Client: The target is a helix-turn-helix transcriptional regulator from Amycolatopsis, with this sequence: MSRRITWADAACPIARAADVLGEPWTLLILRDATAGTTRFEDFRSQLGIADNVLTTRLAKLVDRGLLTRLPYRDGGRTRHEYRLTQAGLDALPVLHALGTWGHTHTSSDAGPTTLVHSRCGQPTRPGPKCDSCGKPLAATDLAWRGSWLGEDDVPLAEPVG

The starting design is a minibinder of 80 residues: SERERRDDELEEELVELLGEAHGFIVFDYFDSIFDRKEKAGGSFTPEEREQAIEIFLEEFPEFADNFPEEAKDAARELLQ

Folding the sequences together gives this model.
């Protein structure tokens, strides 16, 4: 149901961002969306999230402009996918910082989740230049690396619109 | 295709009945469970369609008092 207070009209932009991003499933859906997940069943199976929770969270992300709901044709059915927008991709530095904080301050046997520069193969923060090799860095030059993704780096999804 | 046209019409009907946000919720929910059933090699019997609607209303209490028969009919068709 509704929370006690909404932060949508707060003066502090961190509070307004928390109103959009401040739920665990929302952050994890965005993480998977930046890794290329677009379809309901893929989000559901990858996250182990209940159907009703996923449905509501995807609807909110579309309403807030972080994803867009697009039809596609599948040989006999109209299906829908949820594509990352530029506003959704702009949350990438937040996701990266959460990963760094989580690796440092919470317990796990798993290695870190990090962004890598695809050409040089080294970790980097999102930004105008690679932290490791110093070369200019476009968003399309980045990939996720982490144990939850298996052995291969996963390029960031290209945003729509 | 005829199925694609039907699905488009059902989505438009759900949006008209429930509003855009709720119409999309209903369409995407029933489309996803149909897809899961179909990929498992099955299809919905009429009894299973009624059970799916009952489960939906249990899982989305905000719809329990505002899910007209026409929306249920659209959901049944999505599961065919």
């Amino acid at each position: 149901m509704s929370r006690r207070i909404t932060w949508a009209d707060a003066a502090c932009p961190i509070a307004r961002a928390a109103d959009v991003l401040g739920e665990p499933w929302t952050l994890l859906i965005l993480r998977d969306a930046t890794a290329g997940t677009t379809r309901f069943e893929d989000f559901r199976s990858q996250l182990g999230i209940a159907d009703n929770v996923l449905t509501t969270r995807l609807a909110k992300l579309v309403d807030r402009g972080l994803l867009t709901r697009l039809p596609y044709r599948d040989g006999g059915r109209t299906r829908h996918e949820y594509r990352l927008t530029q506003a959704g991709l702009d949350a990438l530095p937040v996701l990266h910082a959460l990963g760094t904080w989580g690796h440092t301050h919470t317990s796990s046997d798993a290695g870190p989740t990090t962004l890598v520069h695809s050409r040089c193969g080294q970790p980097t923060r999102p930004g105008p230049k690679c932290d490791s090799c110093g070369k200019p860095l476009a968003a399309t030059d980045l990939a996720w690396r982490g144990s939850w993704l298996g052995e291969d780096d996963v390029p960031l999804a290209e945003p729509v619109g | 295709s005829e199925r694609e046209r039907r699905d488009d019409e059902l989505e438009e009907e759900l949006v008209e009945l429930l509003g855009e946000a709720h119409g999309f919720i209903v369409f995407d929910y029933f489309d996803s469970i149909f897809d899961r059933k179909e990929k498992a090699g099955g299809s919905f019997t009429p009894e299973e369609r009624e059970q799916a609607i009952e489960i939906f209303l249990e899982e989305f209490p905000e719809f329990a008092d505002n899910f007209p028969e026409e929306a249920k009919d659209a959901a049944r068709e999505l599961l065919q």

Which part of the target does it cover?

Consultant: The site has a helical part, including target Phe40, Glu41, Arg44, Asp51 and Thr55, and an arginine-rich stretch of strands and loop from target Arg69 to Tyr82. All the structures and changes in binding here come from computation, not measurement.

Client: What happens with Glu11→Tyr, in the binder's first helix?

Consultant: It gives a predicted loss, so the starting design remains the incumbent, the best so far. Glu11 forms a salt bridge with target Arg69 and a hydrogen bond with target His80. The variant cannot be placed reliably on the target, so its contacts are unknown, but removing the charge that pairs with Arg69 is a plausible cause.

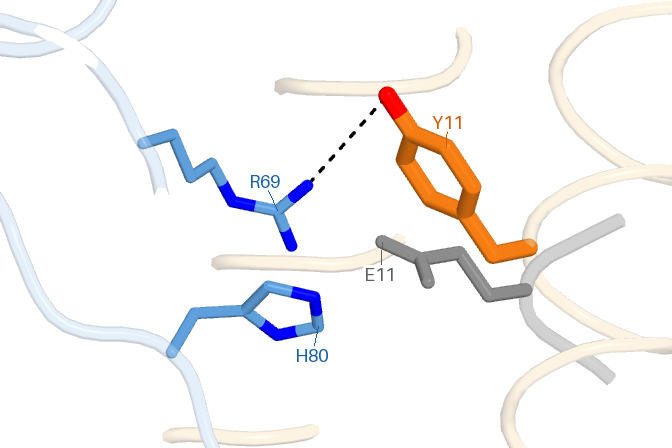
Binder Glu11→Tyr is shown with target Arg69 and His80, the old side chain in gray, the new in orange and the target's residues in blue. These views use one predicted model apiece and draw its polar contacts as dashes; the discussion ignores those that don't recur across predictions.

Client: And Ile25→Ser, in the second helix?

Consultant: That replacement is computed to be unfavorable. Ile25 rests against target Thr55 and Ala59. Serine's position is uncertain, but such a small polar side chain probably cannot cover their methyl groups as isoleucine does.

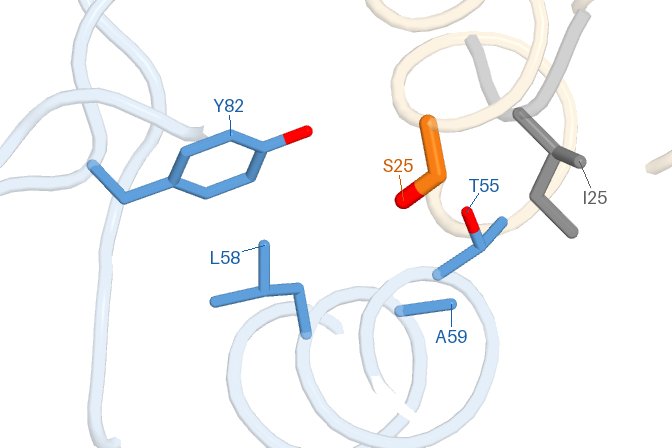
Binder Ile25→Ser appears with target Thr55, Leu58, Ala59 and Tyr82.

Client: How does Arg36→Asp fare, further along that helix?

Consultant: It is predicted to be harmful. Arg36 makes salt bridges with target Glu41 and Asp51, while lying against the like-charged target Arg44. No dependable arrangement emerges for the variant, though an acid would be expected to repel the carboxylates that arginine attracts.

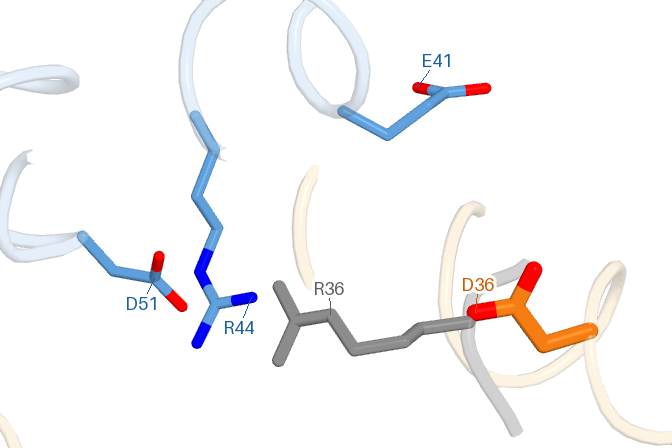
Binder Arg36→Asp is drawn with target Glu41, Arg44 and Asp51.

Client: What about Tyr29→Glu, also in the second helix?

Consultant: Predicted binding is about the same, and the incumbent stays. Tyr29 touches target Asp51. Glutamate gains a hydrogen bond to target Thr55 but brings its negative charge near Asp51, and binder Arg36 loses its packing against target Arg44. These effects may roughly cancel.

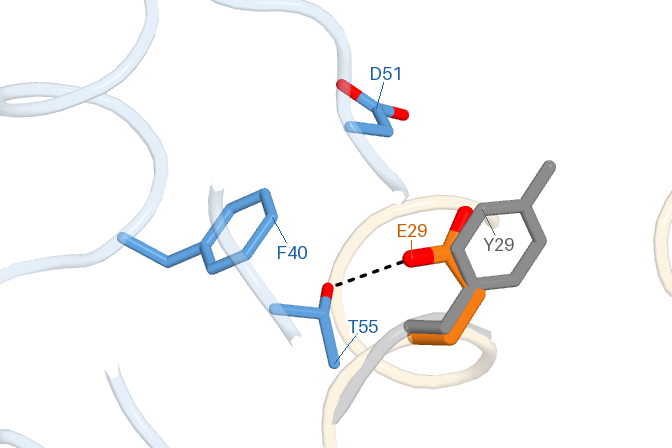
Binder Tyr29→Glu is shown with target Phe40, Asp51 and Thr55.

Client: What does Phe27→Tyr do on the same helix?

Consultant: It brings a large predicted gain, and this variant becomes the incumbent. Both rings lie against target His80, but tyrosine also forms a hydrogen bond to the backbone of target Thr78. The added hydroxyl is the only chemical difference, so it probably helps by fastening an already seated ring to the target's strand.

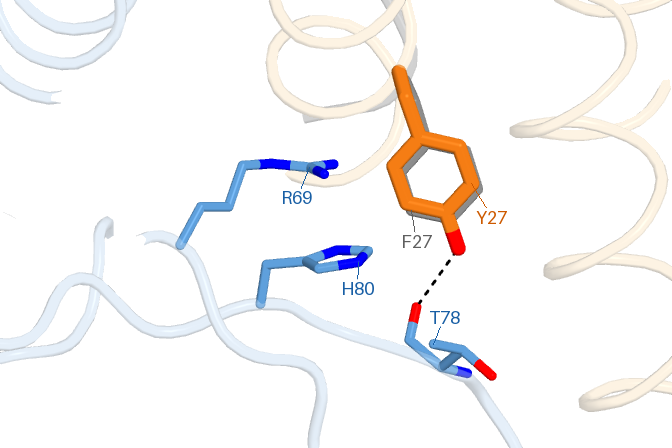
Binder Phe27→Tyr appears with target Arg69, Thr78 and His80.

Client: With Tyr27 in place, how does nearby Phe24→Asn compare?

Consultant: It is computed to be favorable, so Asn24 joins Tyr27 in the incumbent. Phenylalanine simply leans on target Arg69, whereas asparagine keeps that contact and adds a hydrogen bond. An amide oxygen is a natural partner for arginine, which may explain the gain. A like-charge approach between binder Asp35 and target Glu41 also disappears.

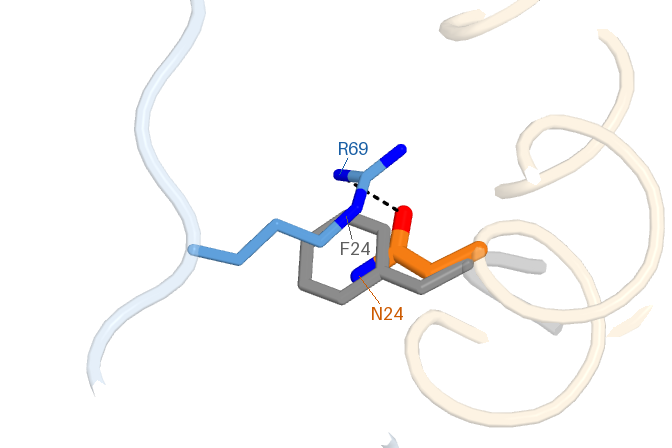
Binder Phe24→Asn is drawn beside target Arg69.

Client: Back at position 36, what comes of Arg36→Glu?

Consultant: A large predicted loss, so arginine stays. Glutamate pairs with target Arg44, but gives up the salt bridges to target Glu41 and Asp51 and sits close to Asp51's negative charge. Elsewhere, Glu41 gains a salt bridge with binder Lys39 but has binder Asp35 nearby again. Since both acids do worse here, this patch seems to prefer a positive partner.

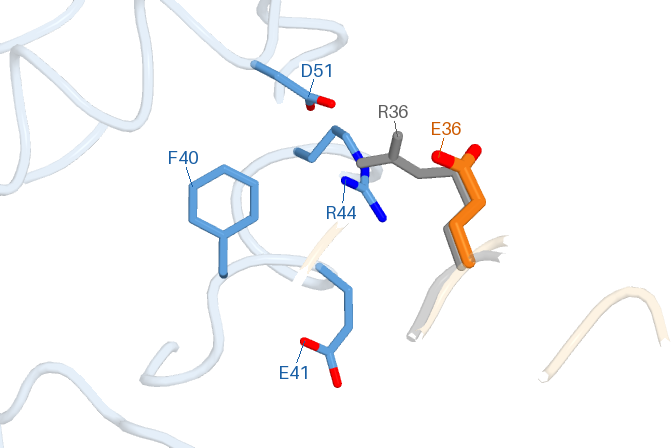
Binder Arg36→Glu is shown with target Phe40, Glu41, Arg44 and Asp51.

Client: And Glu4→Arg, near the start of the first helix?

Consultant: This one is predicted to be harmful. Glu4 lies along target Arg73, Gly76 and Arg77, with a backbone hydrogen bond to target Thr78. Arginine still touches Arg73 and makes a backbone hydrogen bond with Gly76 instead, while binder Asp7 loses its packing against Thr78. Placing a positive charge beside Arg73 is a likely cost.

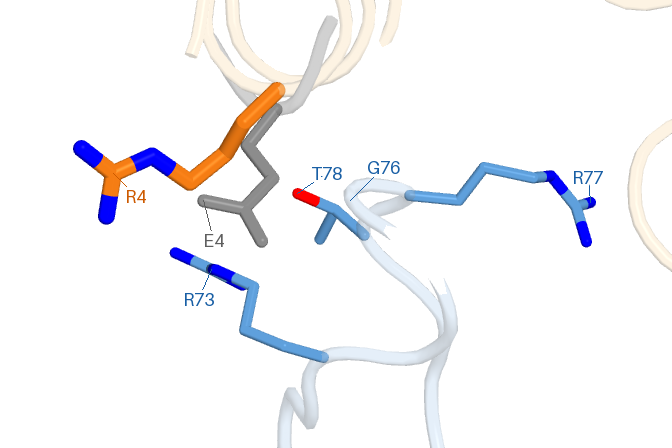
Binder Glu4→Arg appears with target Arg73, Gly76, Arg77 and Thr78.

Client: One helical turn along, what is the result of Asp7→Leu?

Consultant: It is computed to be strongly unfavorable. Asp7 touches target Thr78 and hydrogen-bonds to its backbone. Leucine's side chain cannot make that bond and settles against target Arg77. Binder Ser1 also loses its hydrogen bond to target Gly76, and binder Arg3 and Glu4 lose their packing against Arg77, suggesting that Asp7 helps position this whole end of the helix.

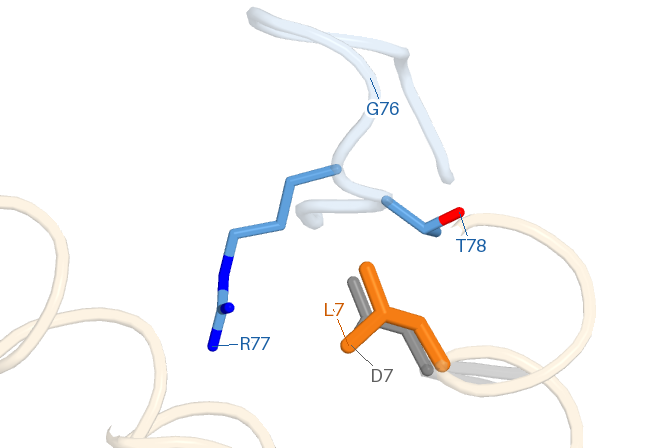
Binder Asp7→Leu is drawn with target Gly76, Arg77 and Thr78.

Client: How about Asp35→Trp, in the second helix?

Consultant: It is predicted to be harmless but no improvement, and is not kept. Asp35 forms salt bridges with target Arg77 and Arg79, while tryptophan lies against target Glu41 and Arg79. Binder Arg36 loses its bridge to Glu41, but binder Asp7 picks one up with Arg77, and binder Lys39 no longer crowds Arg79's charge. The exchanges appear to balance.

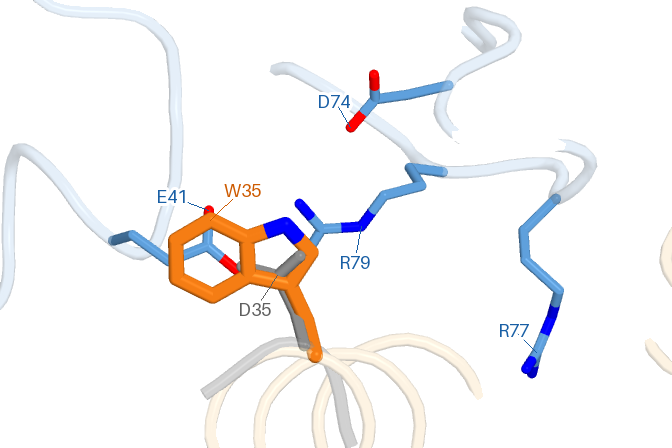
Binder Asp35→Trp is shown with target Glu41, Asp74, Arg77 and Arg79.

Client: What does Asn24→Ser give?

Consultant: The result is a predicted loss, and Asn24 remains. Both residues touch target Arg69 and hydrogen-bond to it, so the contacts do not explain the difference.

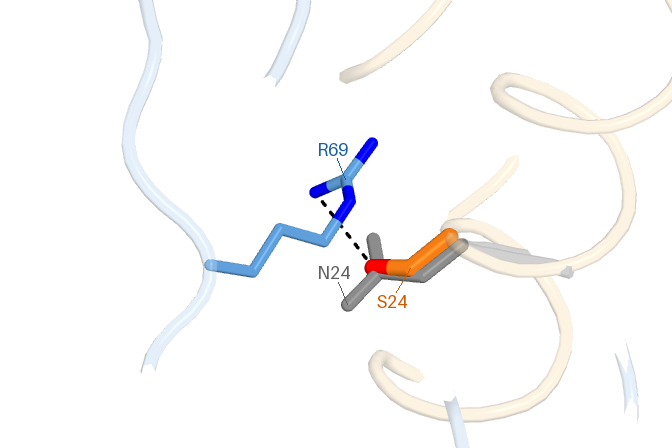
Binder Asn24→Ser appears beside target Arg69.

Client: And Phe34→Asp, later in the second helix?

Consultant: That is computed to be unfavorable. The Phe34 ring rests against target Arg77, and aspartate swaps this packing for a salt bridge. Arginine's flat head and long stem suit an aromatic neighbor, which may be worth more here than a charge pair that must compete with water.

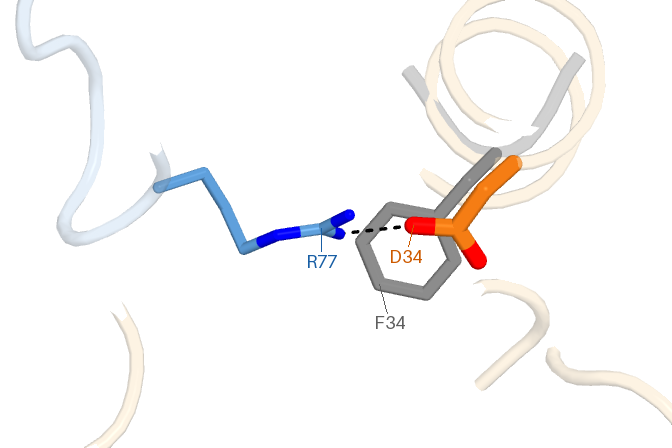
Binder Phe34→Asp is drawn beside target Arg77.

Client: How does Tyr27→Leu turn out?

Consultant: The predicted loss is large, so tyrosine stays. Leucine only grazes target Arg69, with neither the hydrogen bond to target Thr78 nor the packing against target His80. Binder Asp28 and Ser32 gain contacts, but binder Glu4 loses its bond to Thr78, Glu11 its salt bridge to Arg69, and Ile25 its contact with target Ala59. Tyrosine therefore seems to help seat the wider interface.

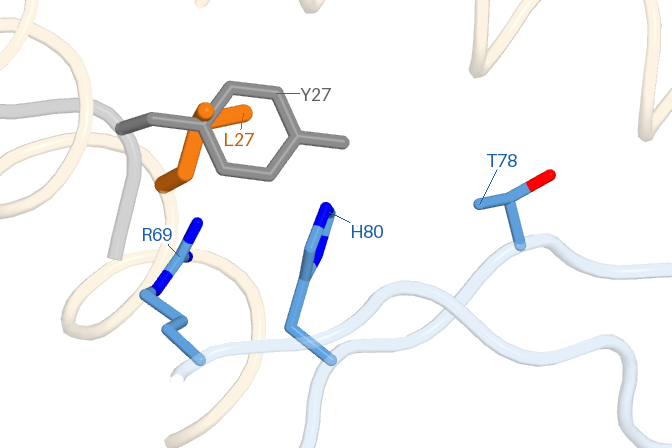
Binder Tyr27→Leu is shown with target Arg69, Thr78 and His80.

Client: What about Ser32→Asn, midway along the second helix?

Consultant: It is predicted to be helpful and is carried into the incumbent. Serine touches target Phe40. Asparagine preserves that contact and also hydrogen-bonds to target Arg79. Its longer side chain probably helps by linking the helical and strand parts of the site.

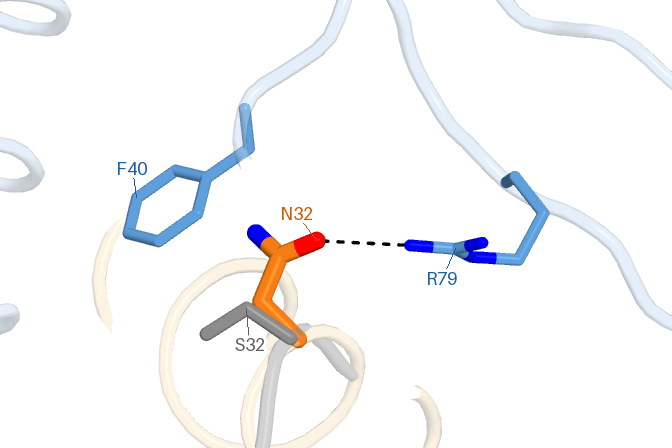
Binder Ser32→Asn appears with target Phe40 and Arg79.

Client: On that background, what does Phe34→Trp do?

Consultant: It is computed to be neutral, so Phe34 stays. Either ring lies against target Arg77. That arginine gains a salt bridge with binder Asp7 and a hydrogen bond with the backbone of binder Leu78, but loses its bridge to binder Asp31, while binder Arg3 comes away from target Gly76. Taken with the aspartate variant, this suggests that an aromatic face is useful here and a bigger one adds little.

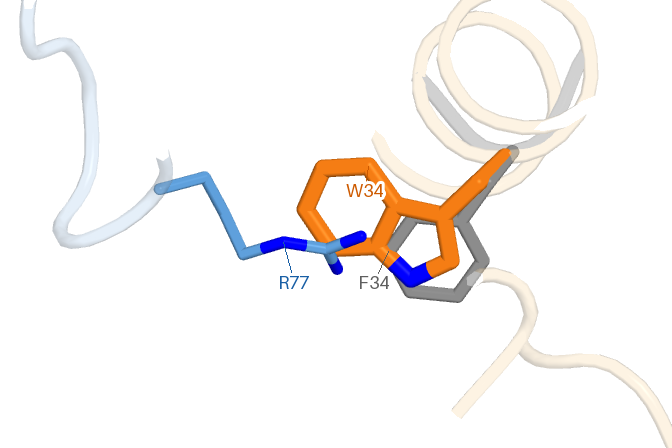
Binder Phe34→Trp is drawn beside target Arg77.

Client: Which design is best overall?

Consultant: The one combining Phe27→Tyr, Phe24→Asn and Ser32→Asn, with a large predicted gain over the start and a confidently modelled interface. Its sequence is: SERERRDDELEEELVELLGEAHGNIVYDYFDNIFDRKEKAGGSFTPEEREQAIEIFLEEFPEFADNFPEEAKDAARELLQ

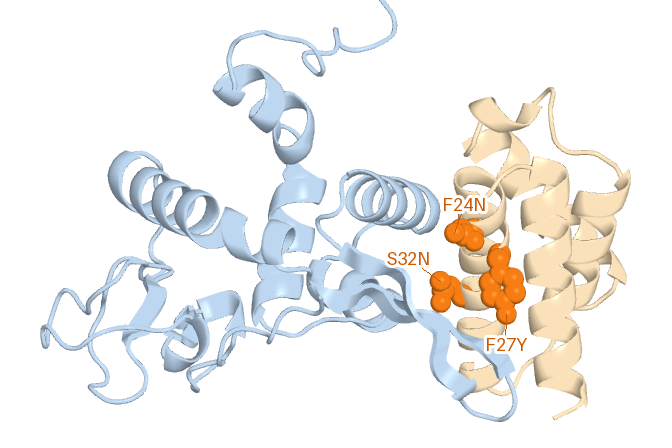
The final complex shows the target in pale blue and the binder in pale orange, with the side chains that differ from the start as orange spheres.

Client: So what does this target want from a binder?

Consultant: The predictions favor side chains that keep existing packing while adding a hydrogen bond to the target's strands. On the binder, that means tyrosine at 27 for target His80 and the Thr78 backbone, asparagine at 24 for target Arg69, and asparagine at 32 for target Phe40 and Arg79. They also favor keeping acids at binder positions 4, 7 and 11 along the arginine-rich stretch, a hydrophobic isoleucine at 25, an aromatic ring at 34, and arginine at 36 for target Glu41 and Asp51. Binder positions 29 and 35 look more tolerant, though each is judged on a single replacement.

They argue against an acid at binder position 36, arginine at 4, tyrosine at 11, serine at 24 or 25, and leucine at 7 or 27, where it removes a hydrogen bond to the target's backbone. Nor do they favor giving up the aromatic packing at 34 for a salt bridge.